# Substitutions at an antibody interface with a DUF4398 domain-containing protein

How can an antibody grip a surface that mixes acidic side chains with exposed aromatic and aliphatic ones? Carboxylates give up water reluctantly unless offered polar partners, while nonpolar groups call for a closely fitting cover. A largely helical site on a DUF4398 domain-containing protein from Candidatus Uhrbacteria poses both problems at once.

Target sequence: MSKLTIALLTMALLGAGCLSKTPTTSNAPTSVQNQMNGIASSQEVLRAHGLLLVEAKTKGVDPYQVDDWRERGQQTSTLIQEGKYDEATREIEALNAEIRAFLDAME

Starting antibody Fv: VH: QVQLQQPGAELVKPGASVKLSCKASGYTFNFNSMHWVKQRPGRGLEWIGRINGFLNSAKYNEKFKSKATLTVDKPSSTAYMQLSSLTSEDSAVYYCARTVVSDDSLNFYWGQGTTLTVSS VL: QAVVTQESALTTSPGETVTLTCRSSTGAVADSYYANWVQEKPDHLFTGLIGGNNNRFPGVPARFSGSLIGDKAALTITGAQTEDEAIYFCALPVSSYLVFGGGTKLTVL

In silico complex, binder last:
């Protein structure tokens, strides 16, 4: 446990180029901060997904299509429960882009 | 007004494939779903699936996933359903039906159906 | 998998009120999309009647109304007429699937 944490900190320090973009956040080790950032990112795209579904319904998109998008978003819950936040974020972002393109084309 | 035109009948042999058409007129063909429905005497109505023309994506009833393939041709405003490996169980009337969302309602506009007969 | 259940047959008389019901094996009808009611007349003539929350489609007579009764959808014909003799299907959205009931044959004597 502590040896893995020290190794991760050492690896982060050796990759110093990445530190130029690291926001000032917490005293947590890099692996914990990456997990917290992954959680925050996945939550942000899920919130955007929910807003897109509301917009789709308001614009009169076929309820079967809205339900399909909702179900696909819900399927990422397994990824989130497994801690695969980057994969979940990528999948939700792709889904949100599909919804956005559809809604923009309806205009 | 929405109109959906389907051929009245198709006669095919077992083991073959068939591609059933549904030509739409009187609306913009791409944002609303086109549904396909199977009717057999005594079996009621079975939903096969739907396709969204803009997304070019289809959703299928699990029962029909290996039987049916839904496609659209936007320039001709025509939806297609291909049925493969035909057997006598595939003999039925097949309908296309288009959804329209208006105000707070979901409306279905039905084609007249194609009677498919699978016979040796 | 979801099963949608309807009465297999009902008989009424001209002028009477009759109610057809539709229930899902998964429980309550979806919040935003109640049962869609479709009428089948001879020669496979399908006509949409009711969609959403008691929204009659254009040209549907006022005697047709939709409602929710507990966990079920209901189609009520107030003052049935002889031309209402038909098969009535409900369709419920279940997890982005469309599931049809078995249909109710309404006889008007």

All structures and binding effects here come from computation, not experiment. Numbering runs sequentially along each chain rather than following an antibody scheme. Each mutant is built on and compared with the running best, initially the starting design.

## Heavy-chain F31V/V101L and light-chain S96H

This mutant is predicted to be strongly deleterious. Beforehand, heavy-chain F31 covers target F102, A105 and M106, heavy-chain V101 meets target G60, and light-chain S96 hydrogen-bonds to target E71. The mutant has no reliable modelled pose, so the damage cannot be traced to a particular contact or substitution.

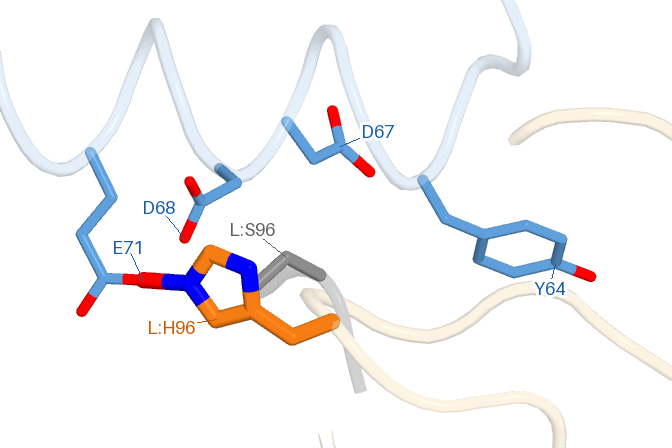
Light-chain S96H beside target Y64, D67, D68 and E71, with the old side chain gray, the new one orange and the target blue. Dashes in these pictures mark polar contacts in a single prediction; the text goes by what most predictions agree on, which may be fewer bonds.

## Heavy-chain L55Y and light-chain Y33V

The pair is predicted to diminish binding. Tyrosine at heavy-chain 55 keeps leucine's contacts with target Q65, W69, E98 and F102, and adds a hydrogen bond to the E98 backbone. However, light-chain 33 loses a faint contact with target K57, and light-chain S96 stops packing against target D67. An extra hydrogen bond does not guarantee a better interface.

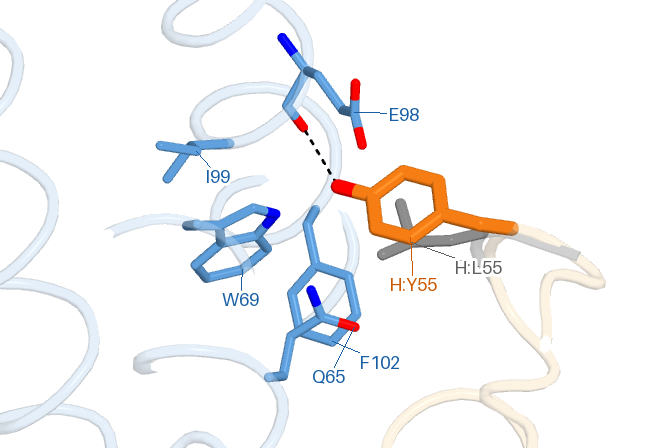
Heavy-chain L55Y among target Q65, W69, E98 and F102.

## Heavy-chain F31M/S33K

Predicted binding diminishes sharply. Heavy-chain S33 originally hydrogen-bonds to target D62, and lysine might seem a natural partner for that acid. It may be too long, or losing the heavy-chain F31 ring may be costly, but the mutant's placement is too uncertain to tell.

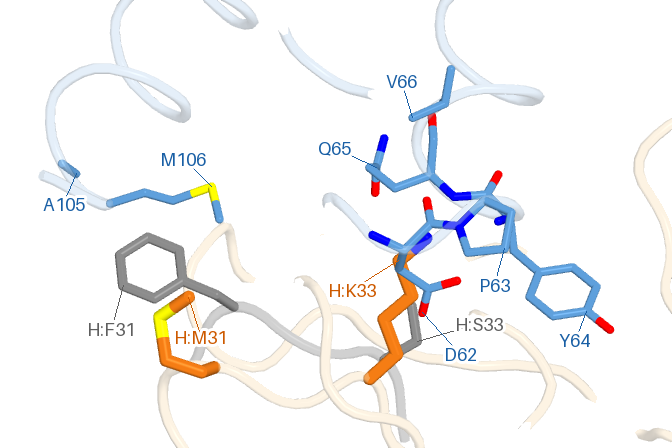
Heavy-chain F31M/S33K overlaid on the earlier pose, near target D62, Y64, A105 and M106.

## Heavy-chain F54L

On its own, this substitution is predicted to be highly deleterious. The phenylalanine lies against target A101, F102 and A105, a nonpolar helix face, whereas the leucine mutant yields no dependable pose. Hydrophobicity alone seems insufficient, and the broad, flat ring probably matters.

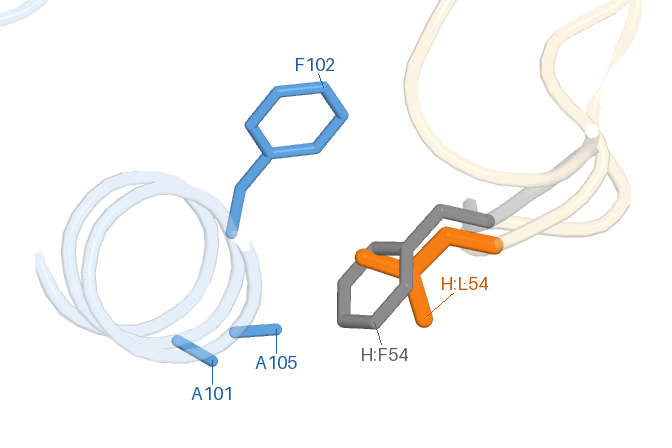
Heavy-chain F54L overlaid on the earlier pose, with target A101, F102 and A105.

## Light-chain S32W

The change is predicted to be neutral and is not kept. Neither serine nor tryptophan makes lasting contact with the target, so the added bulk apparently has nothing to cover.

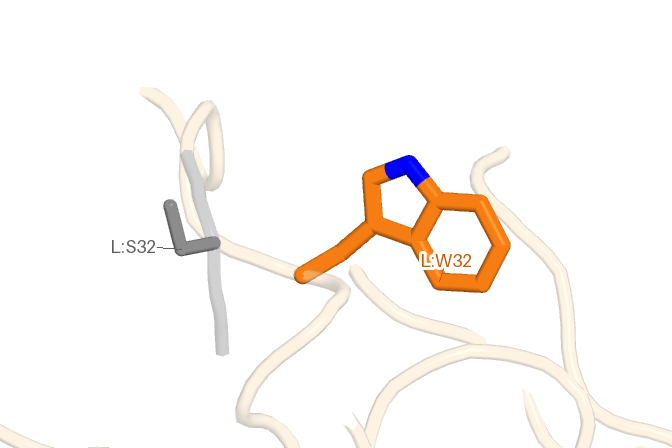
Light-chain S32W, with the old binder overlaid on the new pose and no target residue near enough to draw.

## Heavy-chain S33D/H35L

Together these are predicted to diminish binding greatly. They replace the serine bonded to target D62 and a histidine resting against target Y64. Repulsion between the new aspartate and target D62 is plausible, but no trustworthy pose emerges, and the leucine could also contribute.

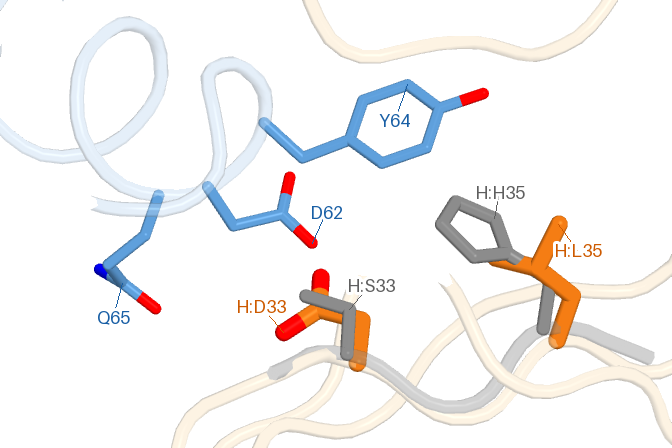
Heavy-chain S33D/H35L near target D62, Y64 and Q65.

## Heavy-chain R50V

This substitution is predicted to be deleterious. Arginine lies against target Y64 and hydrogen-bonds to its backbone, while valine makes no persistent contact. Heavy-chain F108 also loses touch with that tyrosine, suggesting that the long arginine helps organize the surrounding pocket.

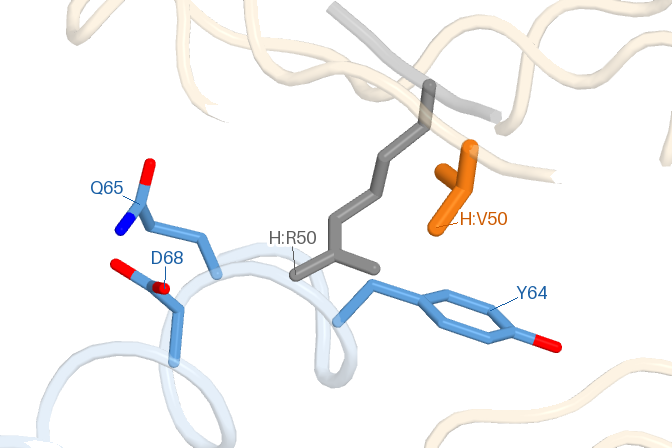
Heavy-chain R50V with target Y64, Q65 and D68.

## Heavy-chain S102E and light-chain P93L

This mutant is predicted to boost binding and becomes the running best. Where proline at light-chain 93 touches only target Y64, leucine also reaches P63 and D67. Heavy-chain R50 gains a salt bridge to target D68, and light-chain S96 a backbone hydrogen bond to target D67.

Heavy-chain 102 has no stable target contact before or after. Fuller packing by leucine is therefore the likelier explanation, although neither substitution is tested alone.

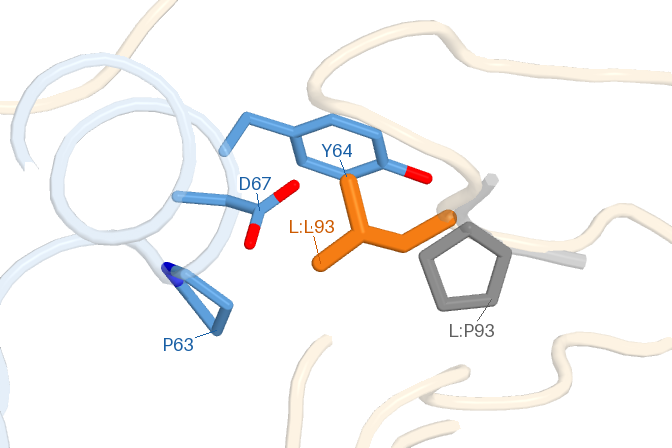
Light-chain P93L beside target P63, Y64 and D67.

## Heavy-chain F31L and light-chain Y34S

The predicted effect is severely deleterious. Leucine at heavy-chain 31 still reaches target F102, A105 and M106, but serine at light-chain 34 gives up tyrosine's packing against target P63. Heavy-chain S33 also loses its hydrogen bonds to target D62, and heavy-chain R50 its salt bridge to target D68. One or both rings may help keep those polar partners aligned.

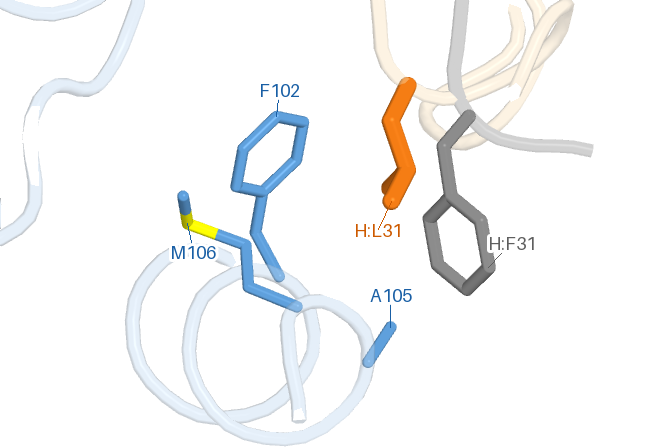
Heavy-chain F31L with target F102, A105 and M106.

## Heavy-chain F31I and light-chain Y97F/L98N

These substitutions are predicted to diminish binding. Isoleucine at heavy-chain 31 retains target F102 but loses A105 and M106. Light-chain 97 only grazes target Y64 either way, while light-chain N98 keeps leucine's contact with that tyrosine and adds a hydrogen bond. Reduced nonpolar coverage, or the cost of burying an amide, may outweigh the new bond.

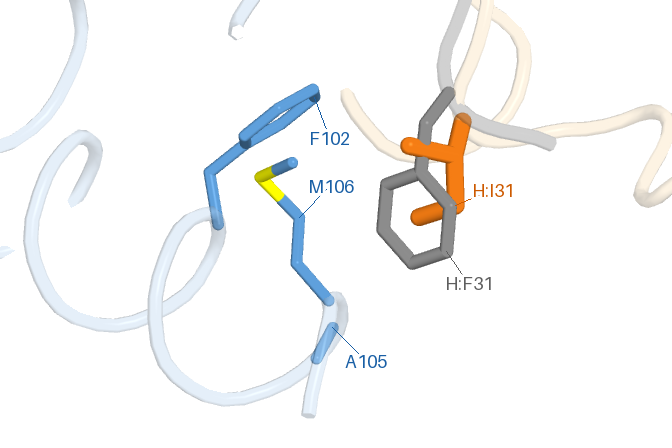
Heavy-chain F31I with target F102, A105 and M106.

## Light-chain Y97R

Arginine here is predicted to be beneficial and is carried forward. Like tyrosine, it merely brushes target Y64, so contacts do not explain the gain. Longer-range attraction to the acidic site is one possibility.

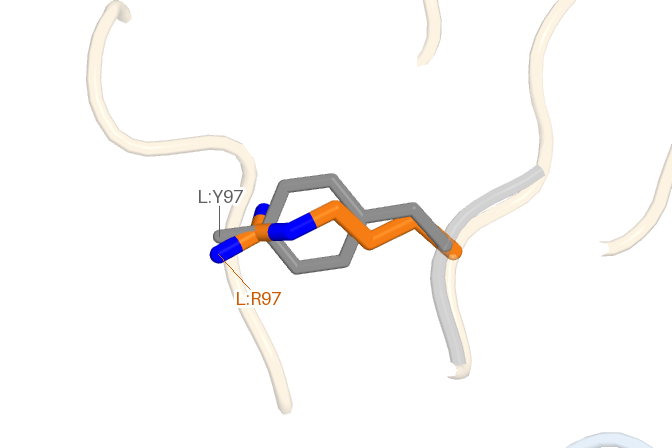
Light-chain Y97R, with no target residue close enough to draw.

## Heavy-chain L55H

The mutant is predicted to be deleterious. In the running best, leucine nestles against target Q65, E98 and F102, whereas histidine keeps only a marginal contact with E98. The more polar ring appears to be a poor substitute for leucine's nonpolar packing.

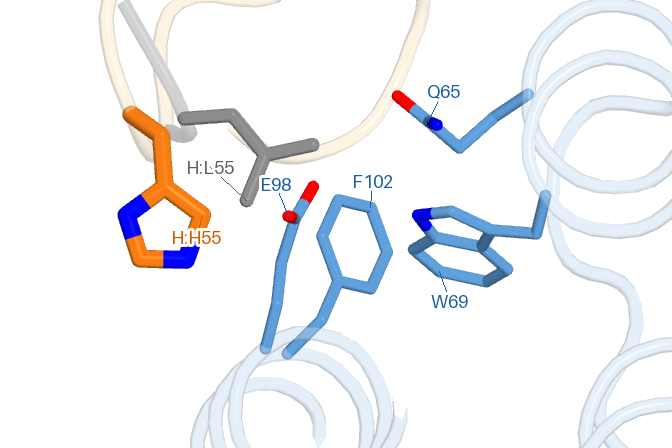
Heavy-chain L55H among target Q65, W69, E98 and F102.

## Heavy-chain N52R and light-chain S96F

Binding is predicted to diminish steeply. Heavy-chain N52 lightly touches target Q65 and F102, while light-chain S96 fits against target D67 and D68 and hydrogen-bonds to D67 and E71. Both replacements are bulkier, and phenylalanine lacks serine's hydroxyl. Crowding or lost polar bonding could be responsible, but the mutant cannot be placed with confidence.

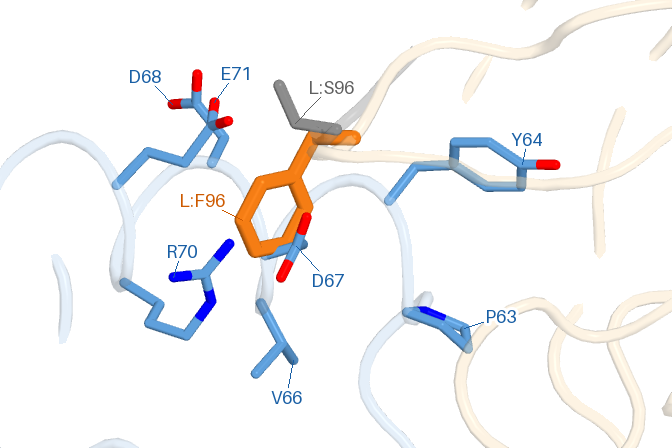
Light-chain S96F overlaid on the earlier pose, near target Y64, D67, D68 and E71.

## Heavy-chain S33N and light-chain V94I/L98M

The combination is predicted to boost binding, and all three substitutions enter the running best. Asparagine at heavy-chain 33 preserves the hydrogen bonds to target D62 and adds packing against it, while heavy-chain N52 gains a hydrogen bond to target Q65. Light-chain M98 meets target Y64 as leucine does, and light-chain 94 still makes no sustained contact.

A neutral, compact hydrogen-bond donor plausibly suits target D62 better than the lysine or aspartate tried earlier, but no mutant isolates this position.

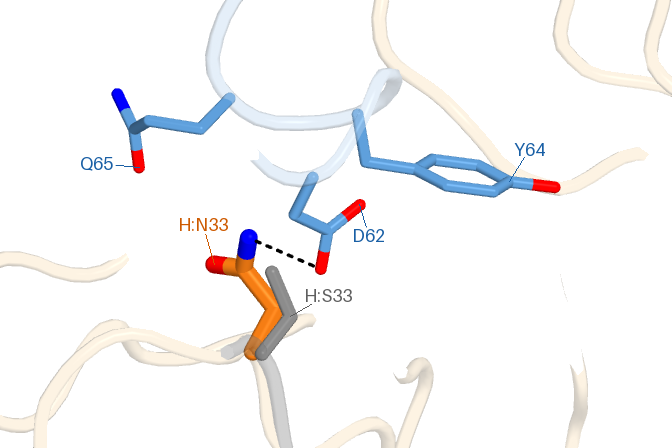
Heavy-chain S33N beside target D62, Y64 and Q65.

## Heavy-chain N107K

This substitution is predicted to be neutral, leaving the running best unchanged. Neither side chain engages the target consistently, and adding positive charge is apparently not enough by itself.

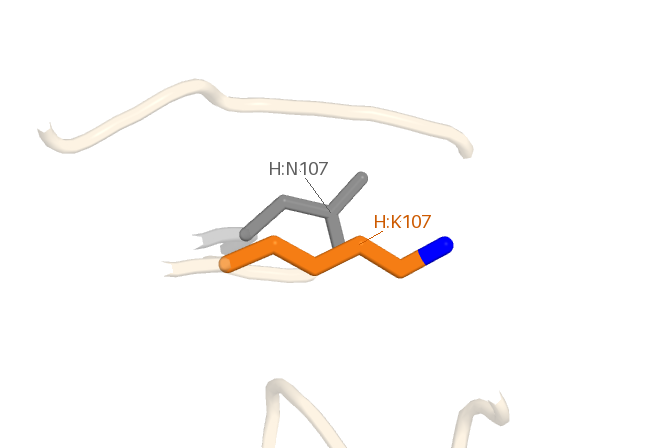
Heavy-chain N107K, with no target residue within drawing range.

## Heavy-chain N52P and light-chain L92V/L93S

The mutant is predicted to be strongly deleterious. Proline removes the hydrogen bond from heavy-chain 52 to target Q65. Nearby, heavy-chain F54 loses target A101 and heavy-chain L55 loses target Q65 and E98, suggesting a shifted loop. Light-chain S93 keeps target Y64 but gives up P63 and D67, and light-chain 92 loses its slight touch on target Y64. Changes in either chain could account for the decline.

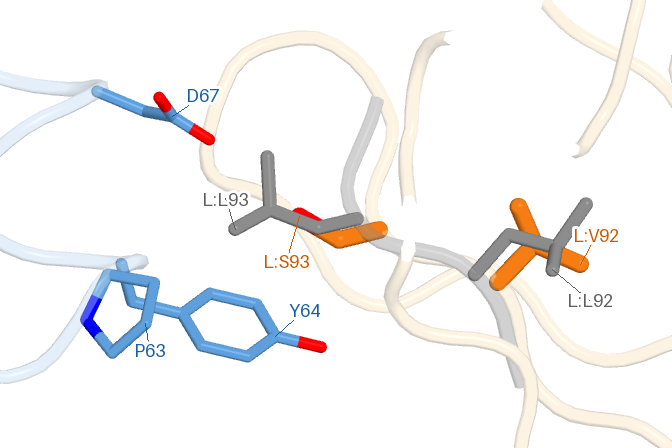
Light-chain L92V/L93S near target P63, Y64 and D67.

## The final design

The overall best carries heavy-chain S33N/S102E and light-chain P93L/V94I/Y97R/L98M. Its interface is confidently modelled, and it is predicted to bind far better than the starting design.

Final sequence: VH: QVQLQQPGAELVKPGASVKLSCKASGYTFNFNNMHWVKQRPGRGLEWIGRINGFLNSAKYNEKFKSKATLTVDKPSSTAYMQLSSLTSEDSAVYYCARTVVEDDSLNFYWGQGTTLTVSS VL: QAVVTQESALTTSPGETVTLTCRSSTGAVADSYYANWVQEKPDHLFTGLIGGNNNRFPGVPARFSGSLIGDKAALTITGAQTEDEAIYFCALLISSRMVFGGGTKLTVL

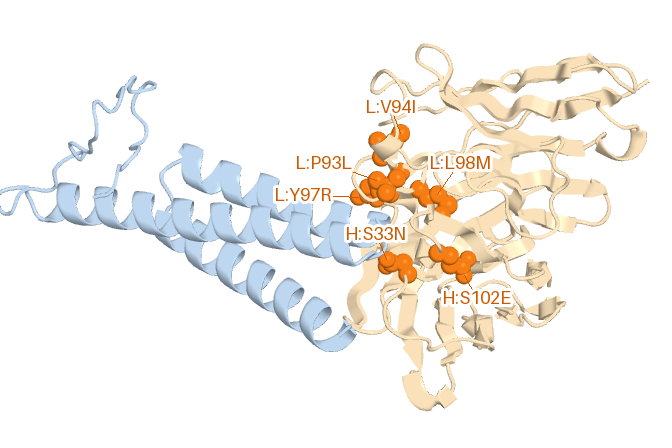
The whole final complex, with the target pale blue, the binder pale orange and side chains that differ from the start as orange spheres.

## What this target wants from a binder

The predictions favor a well-filled pocket around target Y64, built from heavy-chain H35, R50, T99, L106 and F108 with light-chain L93 and M98. Neighboring target P63 takes aliphatic or aromatic cover, including light-chain L93 and Y34. On the nonpolar helix face around target F102, they favor phenylalanine at heavy-chain 54, leucine at heavy-chain 55 and probably phenylalanine at heavy-chain 31, which is never changed alone.

The target's acids are best served by well-placed partners: neutral donors at heavy-chain 33 and 99 for D62, heavy-chain R50 and K59 for D68, and heavy-chain K59 with the small, polar light-chain S96 for E71. Heavy-chain N52 supplies an amide for target Q65, and arginine is favored at light-chain 97 for reasons that remain uncertain.

The predictions argue against shrinking the main packing residues or putting histidine at heavy-chain 55. More tentatively, since the evidence comes from combined substitutions, they discourage charge at heavy-chain 33, arginine or proline at heavy-chain 52, and bulky rings at light-chain 96.